# Minibinder variants against Leptospira dienelactone hydrolase

The target is dienelactone hydrolase from Leptospira. The site comprises an exposed strand edge, its flanking helices and the C-terminal tail. The binder is a 63-residue miniprotein with three strands and a helix, and its third strand pairs with the target's edge.

Target sequence: MNTDDLQITIHFQINRIQLSGDLVLPKNSKLMVILILDEKDEKFGQRFSLLNLKLNCAGIATLFLQDLLTSNEREIHANRSDDALLADRLVEVTKYLINREDTRDHKFAYLALSSSAERLFRAGFILSHDVDSIVLIGNGLPHSKLSLSAVPILNIIGGLDFYGIESNRSVLSKIQSPIKGIHYIPGSPSHFEDRGKWSQVTDVVLRWFESPNSRKIEFPELELL

Starting binder: PSISEGIEKLYVEKEDGHLWLILEARDGSDPSFWYVGDDNSSKEEVRRMALKALNIFLRLLRY

A model of the two together, with the target as the first chain:
Amino acid sequence: MNTDDLQITIHFQINRIQLSGDLVLPKNSKLMVILILDEKDEKFGQRFSLLNLKLNCAGIATLFLQDLLTSNEREIHANRSDDALLADRLVEVTKYLINREDTRDHKFAYLALSSSAERLFRAGFILSHDVDSIVLIGNGLPHSKLSLSAVPILNIIGGLDFYGIESNRSVLSKIQSPIKGIHYIPGSPSHFEDRGKWSQVTDVVLRWFESPNSRKIEFPELELL
Amino acid sequence: PSISEGIEKLYVEKEDGHLWLILEARDGSDPSFWYVGDDNSSKEEVRRMALKALNIFLRLLRY
Repeated sequence: MNTDDLQITIHFQINRIQLSGDLVLPKNSKLMVILILDEKDEKFGQRFSLLNLKLNCAGIATLFLQDLLTSNEREIHANRSDDALLADRLVEVTKYLINREDTRDHKFAYLALSSSAERLFRAGFILSHDVDSIVLIGNGLPHSKLSLSAVPILNIIGGLDFYGIESNRSVLSKIQSPIKGIHYIPGSPSHFEDRGKWSQVTDVVLRWFESPNSRKIEFPELELL
Repeated sequence: PSISEGIEKLYVEKEDGHLWLILEARDGSDPSFWYVGDDNSSKEEVRRMALKALNIFLRLLRY
């Protein structure tokens, strides 16, 4: 990461409330990843910070949001699971960036733990022209009642998390998306706590965001149904 | 990169009317499941989705 990169805390005024997030803008970035970490997942705070730094060092802009609610709103337990409210907040934050002079020329992506997926799916559907993809870390995809189309989805899960893999696969089967898949981290437990496993997660995330698409593969013999 | 350079197994699995492309790397690492369709999908749609999934998987492999 270049020390000349813009690094600031942004305060978002959304109607009568204010949210904040940490913005990093590398020079000439074209993609901004919005990392969303719910307060209940604070044990991932240092890991998300390491991922954030890896993205910035690769020239990817980031906004790190540690909360979509104010402190007062969090005191009401129903708000913490109100995915419609939380998705609307994420949409408003993203719209702010779309209209802000130094961030408006970016495409956006969302990244969060799988337990927060519903709000990401909803926001990505609403902003499908501006949001390129969603990355979901870990097991625990909630059962979704949403039948709406979503953007491309990558789920990254520990390869030893067998039941989590099967549960997430079942949930993903029911979510409309132009592309959706699950990528294992070999030998990793569910929270990637073994040595080197979180680094492998961050490498996969970086490769996902660095490679827009593009190369046609050779198709010697694809055996279809 | 071609399919043969990094992939040991490539096949489609059907579960409860849903079609998943299974991709396994030669070194046993980085396996993936990619959704490619359901019972209502044409073979052309499944093939198109499988091609997209293969491109993504090859990009995600460590080299």

All structures and binding outcomes here are computed predictions, not assay results. Each variant is compared with the parent sequence, meaning the best design so far, and substitutions are always in the binder.

## 1. S32R

S32, in the third strand, only grazes target I182 and H183. Binding is evaluated for S32R, which is predicted to hurt it severely. No reliable bound arrangement emerges, perhaps because arginine is too bulky beside the paired strands. S32 stays.

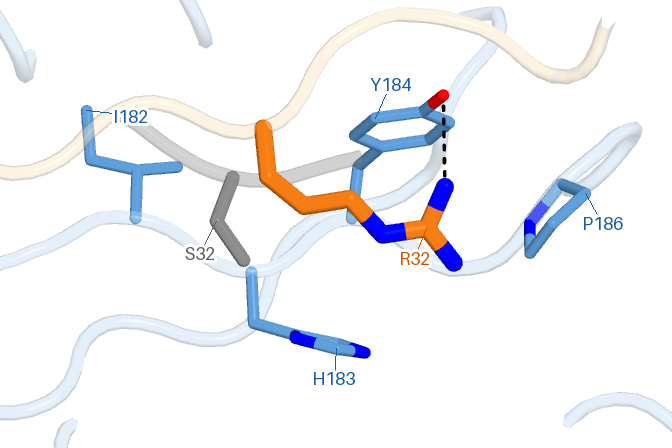
S32R near target I182, H183 and Y184, with the old side chain gray, the new one orange and target residues blue. Throughout, dashed lines are the polar contacts of just the one model drawn; the discussion ignores those that don't recur across predictions.

## 2. R59K

R59, in the helix, rests on target S211 and hydrogen-bonds to its backbone. With R59K installed, the design is predicted to be a superior binder. Lysine hydrogen-bonds to the backbone of target W208 and E210 and lies against W208, suggesting that its compact charged tip suits the end of that target helix. R59K is carried forward.

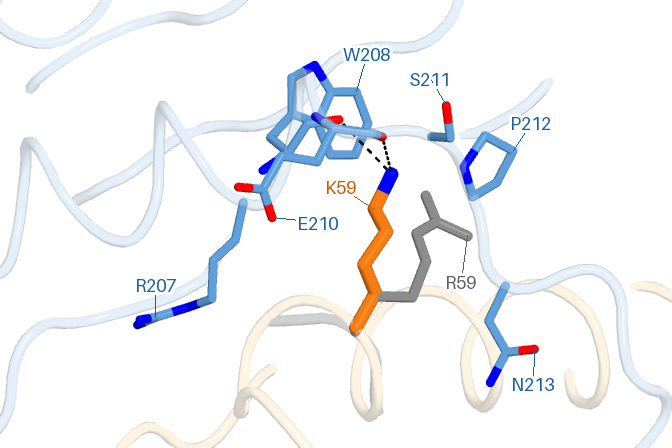
R59K beside target W208, E210 and S211.

## 3. P31N and W34L

In the third strand, P31 pairs with the backbone of target Y184, while W34 nestles among target L154, I179, K180, G181 and W208. Carrying P31N and W34L, the modelled complex appears far less stable than that of the parent sequence. The binder cannot be placed with confidence. Losing the broad tryptophan ring is a plausible cause, though neither substitution is tested alone. Both are dropped.

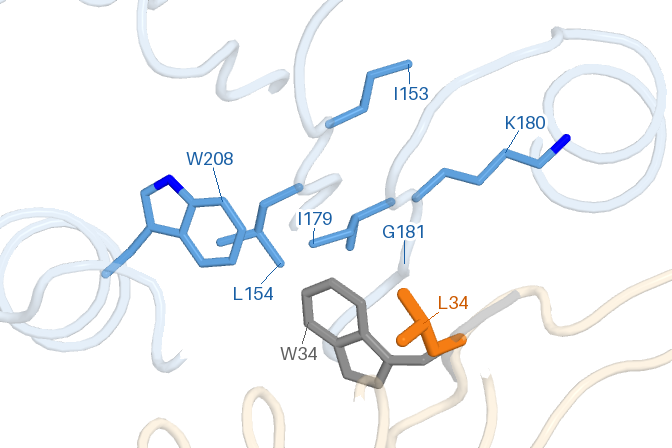
W34L among target L154, I179, G181 and W208.

## 4. L60H

L60, late in the helix, contacts target H183, R207 and W208, and its backbone hydrogen-bonds to R207. On evaluation, L60H greatly hurts predicted binding. Histidine hardly reaches R207 and W208, and binder F57 and K59 lose contacts too. This patch probably needs a nonpolar side chain to seat the helix. L60 stays.

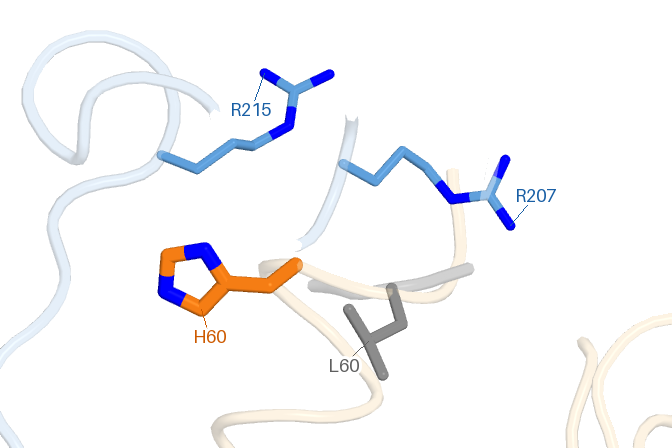
L60H near target R207 and R215, with the old binder overlaid on the new pose.

## 5. P31A

P31 lies against target Y184 and pairs with its backbone. With P31A in place, the design is expected to bind better. Alanine keeps those contacts and adds a backbone hydrogen bond to target H183. Binder D30 and S32 also gain contacts with H183, although K59 loses its hold on target W208 and E210. Replacing proline frees a backbone NH and may ease strand pairing. P31A is kept.

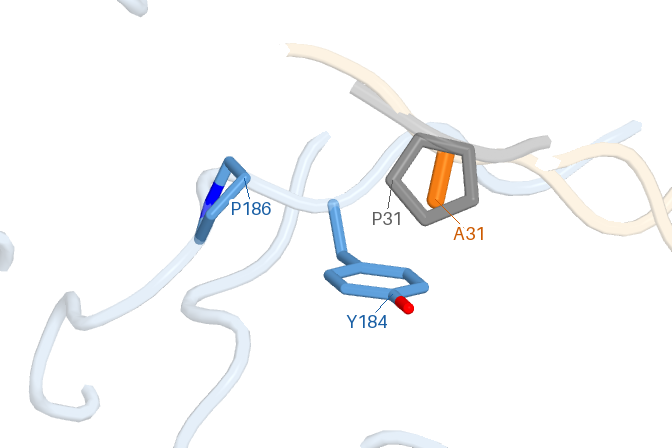
P31A beside target Y184 and P186.

## 6. E15N and M49E

E15, in the first strand, forms a salt bridge with target R169 but sits near the like-charged target E166. M49, in the helix, touches target I179. With E15N and M49E, the computed complex appears about as stable as before. Both new residues make only marginal contact, so relief of repulsion may offset the lost interactions. Neither is kept.

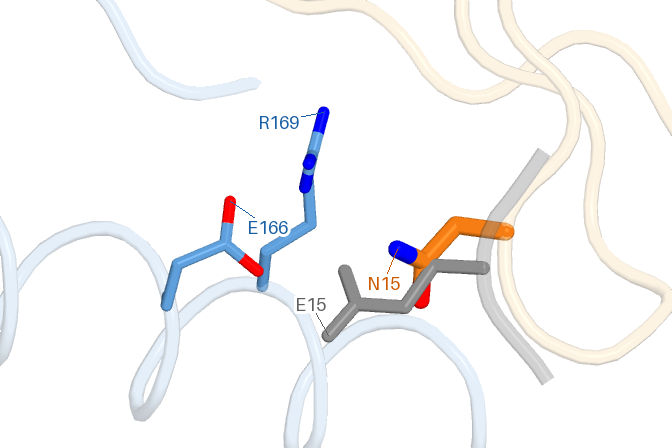
E15N near target E166 and R169.

## 7. D30A and N55R

D30, in the third strand, hydrogen-bonds to target H183, and N55, in the helix, touches target S214 and F219. Evaluated together, D30A and N55R help predicted binding. A30 only skims the target, R55 lies against target I217, and binder L10, V12 and R47 gain tail contacts. A better fit to the tail may outweigh the lost hydrogen bond, but the credit cannot be divided. Both join the parent sequence.

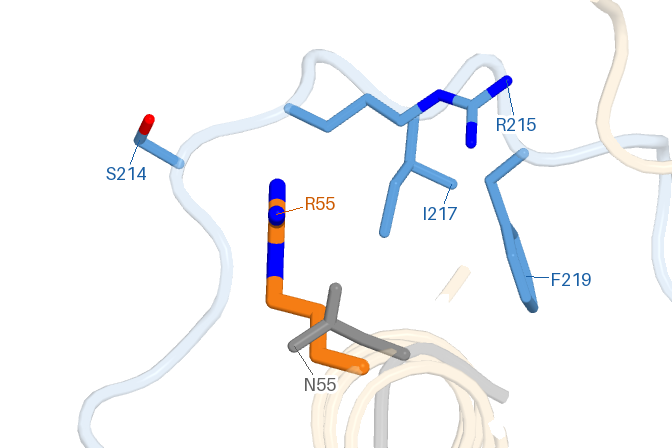
N55R beside target S214, I217 and F219.

## 8. Y35M

Y35, in the third strand, contacts target S173 and K180 and pairs with the K180 backbone. With Y35M installed, the design is predicted to be an inferior binder. Methionine keeps the same partners while tail contacts shift, so the contacts offer no clear explanation. A flat, rigid ring may simply cover this surface better. Y35 stays.

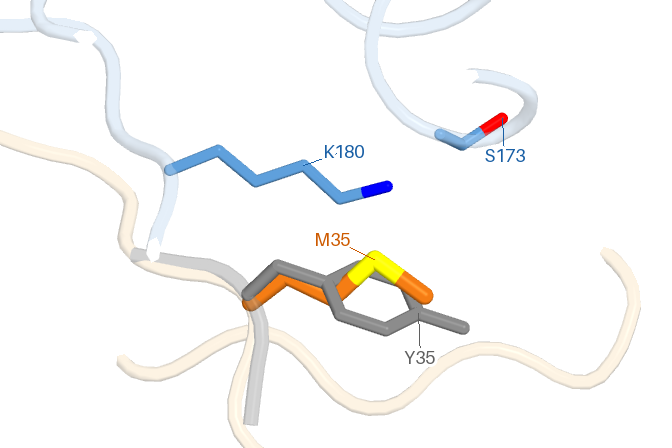
Y35M beside target S173 and K180.

## 9. R55E and Y63R

R55 rests on target I217, and the backbone of the terminal Y63 hydrogen-bonds to target N213. Carrying R55E and Y63R, the modelled complex appears roughly as stable as that of the parent sequence. E55 still touches I217, hinting that charge matters little there, while R63 merely brushes target R207. Both are dropped.

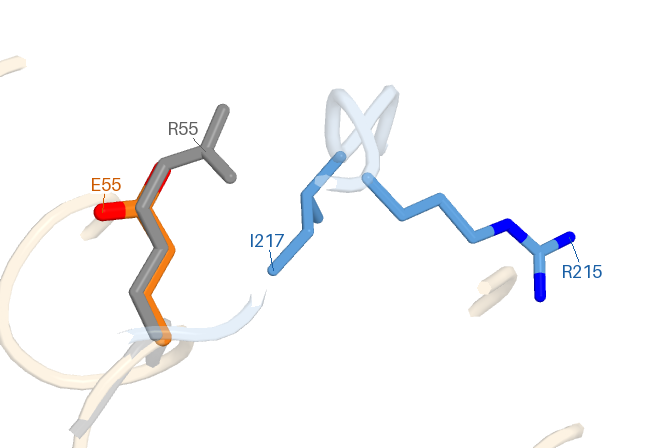
R55E near target R215 and I217.

## 10. L51I

L51, in the helix, contacts target F219. When evaluated, L51I neither helps nor hurts predicted binding. Isoleucine only grazes target L222, while binder V12 and K43 pick up target L225. The tail seems able to rearrange and compensate. L51 stays.

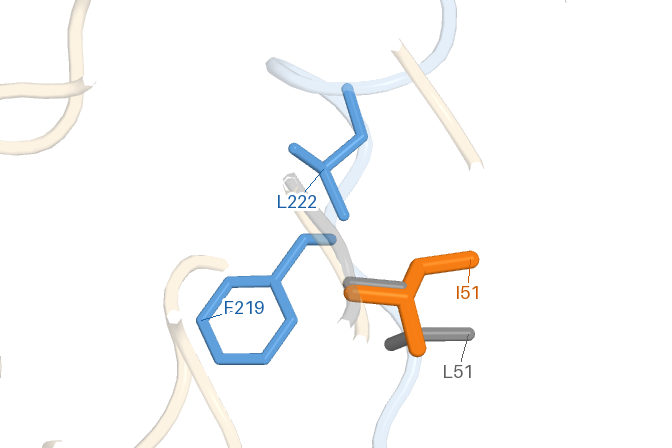
L51I near target F219 and L222.

## 11. E15V and L54M

E15 forms its salt bridge with target R169, and L54, in the helix, meets target F219. With E15V and L54M installed, the design is expected to be an equivalent binder. The bridge disappears, M54 touches target P220, and binder W20 gains contacts with target L172 and S173. Gains and losses may cancel, and the parent sequence is unchanged.

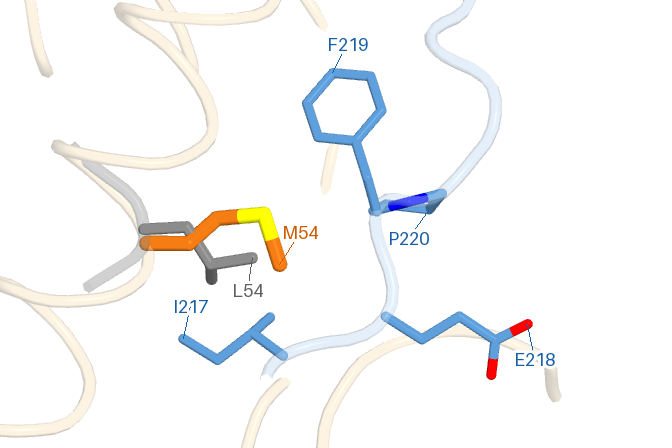
L54M beside target F219 and P220.

## 12. F33A and R62G

F33, in the third strand, covers target I165, R169 and Y184 and pairs with the backbone of target I182. R62, just past the helix, forms a salt bridge with target E210 but lies against the like-charged target R207. Carrying F33A and R62G, the computed complex appears more stable. A33 keeps only the backbone pairing, and G62 scarcely meets R207. Reduced repulsion or crowding could explain the gain, though neither substitution is isolated. Both are carried forward.

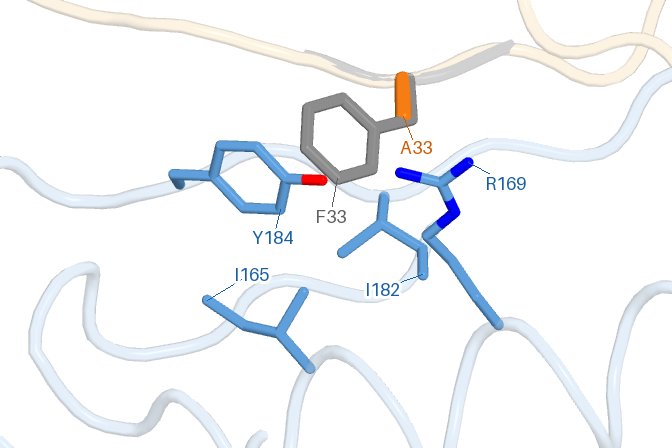
F33A among target I165, R169, I182 and Y184.

## 13. G6I

G6, in the N-terminal loop, has no lasting contact with the target. Binding is evaluated for G6I, which is predicted to help. Isoleucine settles against target F219 as binder I7 and L10 leave it, and binder I3 gains contacts with target E221 and L222. The added nonpolar surface probably gives the hydrophobic tail a better resting place. G6I is kept.

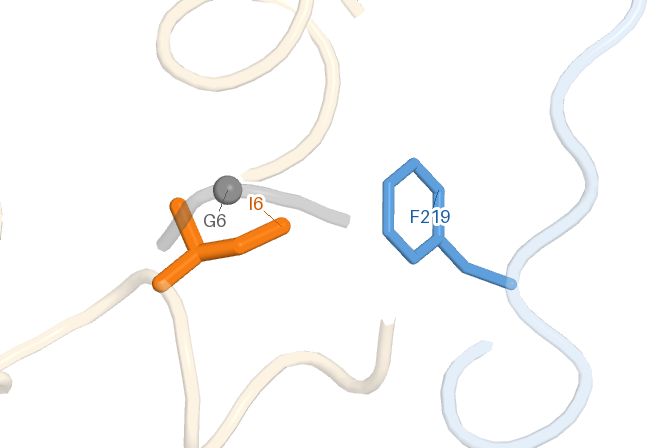
G6I beside target F219.

## 14. A31E

A31 touches target Y184 and pairs with its backbone. With A31E in place, the design is predicted to bind about equally well. Glutamate preserves both interactions, suggesting that this position works mainly through its backbone. A31 stays.

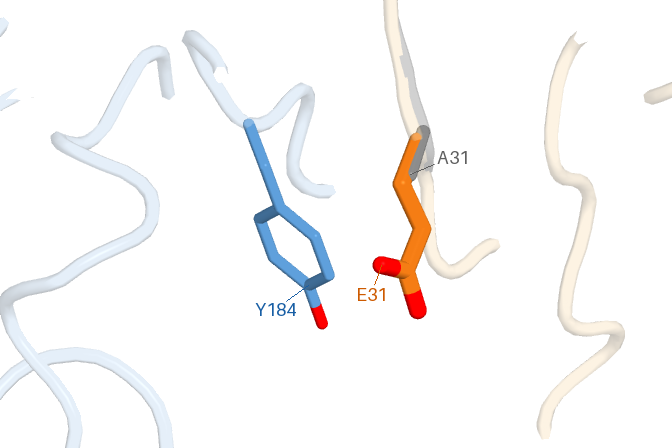
A31E beside target Y184.

## 15. I22Y

I22, in the second strand, lightly brushes target R169. Carrying I22Y, the modelled complex appears about as stable as that of the parent sequence. Tyrosine reaches target Y184, but this contact apparently adds little. I22 stays.

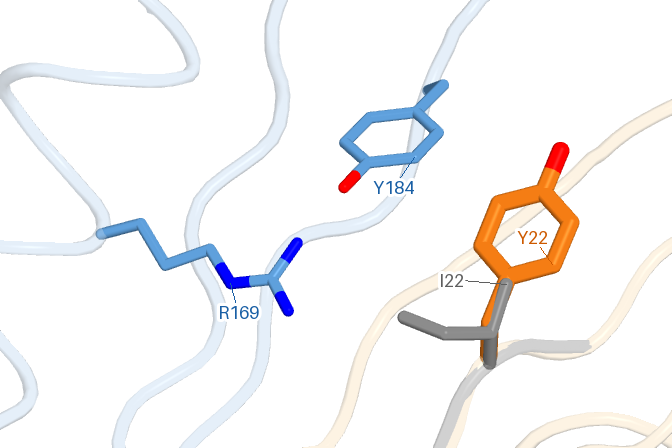
I22Y near target R169 and Y184.

## What the predictions favor

The best design carries G6I, D30A, P31A, F33A, N55R, R59K and R62G. It is predicted to bind far better than the starting binder, with a confidently modelled interface.

Final binder: PSISEIIEKLYVEKEDGHLWLILEARDGSAASAWYVGDDNSSKEEVRRMALKALRIFLKLLGY

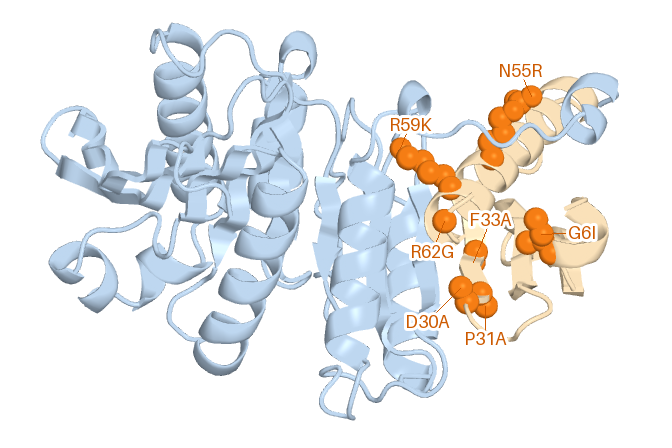
The final complex, with the target pale blue, the binder pale orange and side chains that differ from the start as orange spheres.

The predictions favor a binder strand whose positions 31, 33 and 35 pair with the backbone of target Y184, I182 and K180. Alanine or glutamate suits position 31 better than proline, and alanine suffices at 33. Position 32 appears to need a small residue, 34 probably a large aromatic one, and 35 does better with tyrosine than methionine.

On one side of this strand, the favored helix sets nonpolar L60 against target H183, V204, R207 and W208, with K59 reaching the nearby target backbone. On the other, binder W20 lies on target R169, L172 and S173, though it is never varied, and the salt bridge from binder E15 seems dispensable. The target's tail favors a hydrophobic residue at binder position 6, against target F219, and tolerates several changes along the binder helix.

The predictions argue against arginine at 32, histidine at 60, methionine at 35 and the pairing of P31N with W34L. More tentatively, they disfavor a positive charge at 62, next to target R207.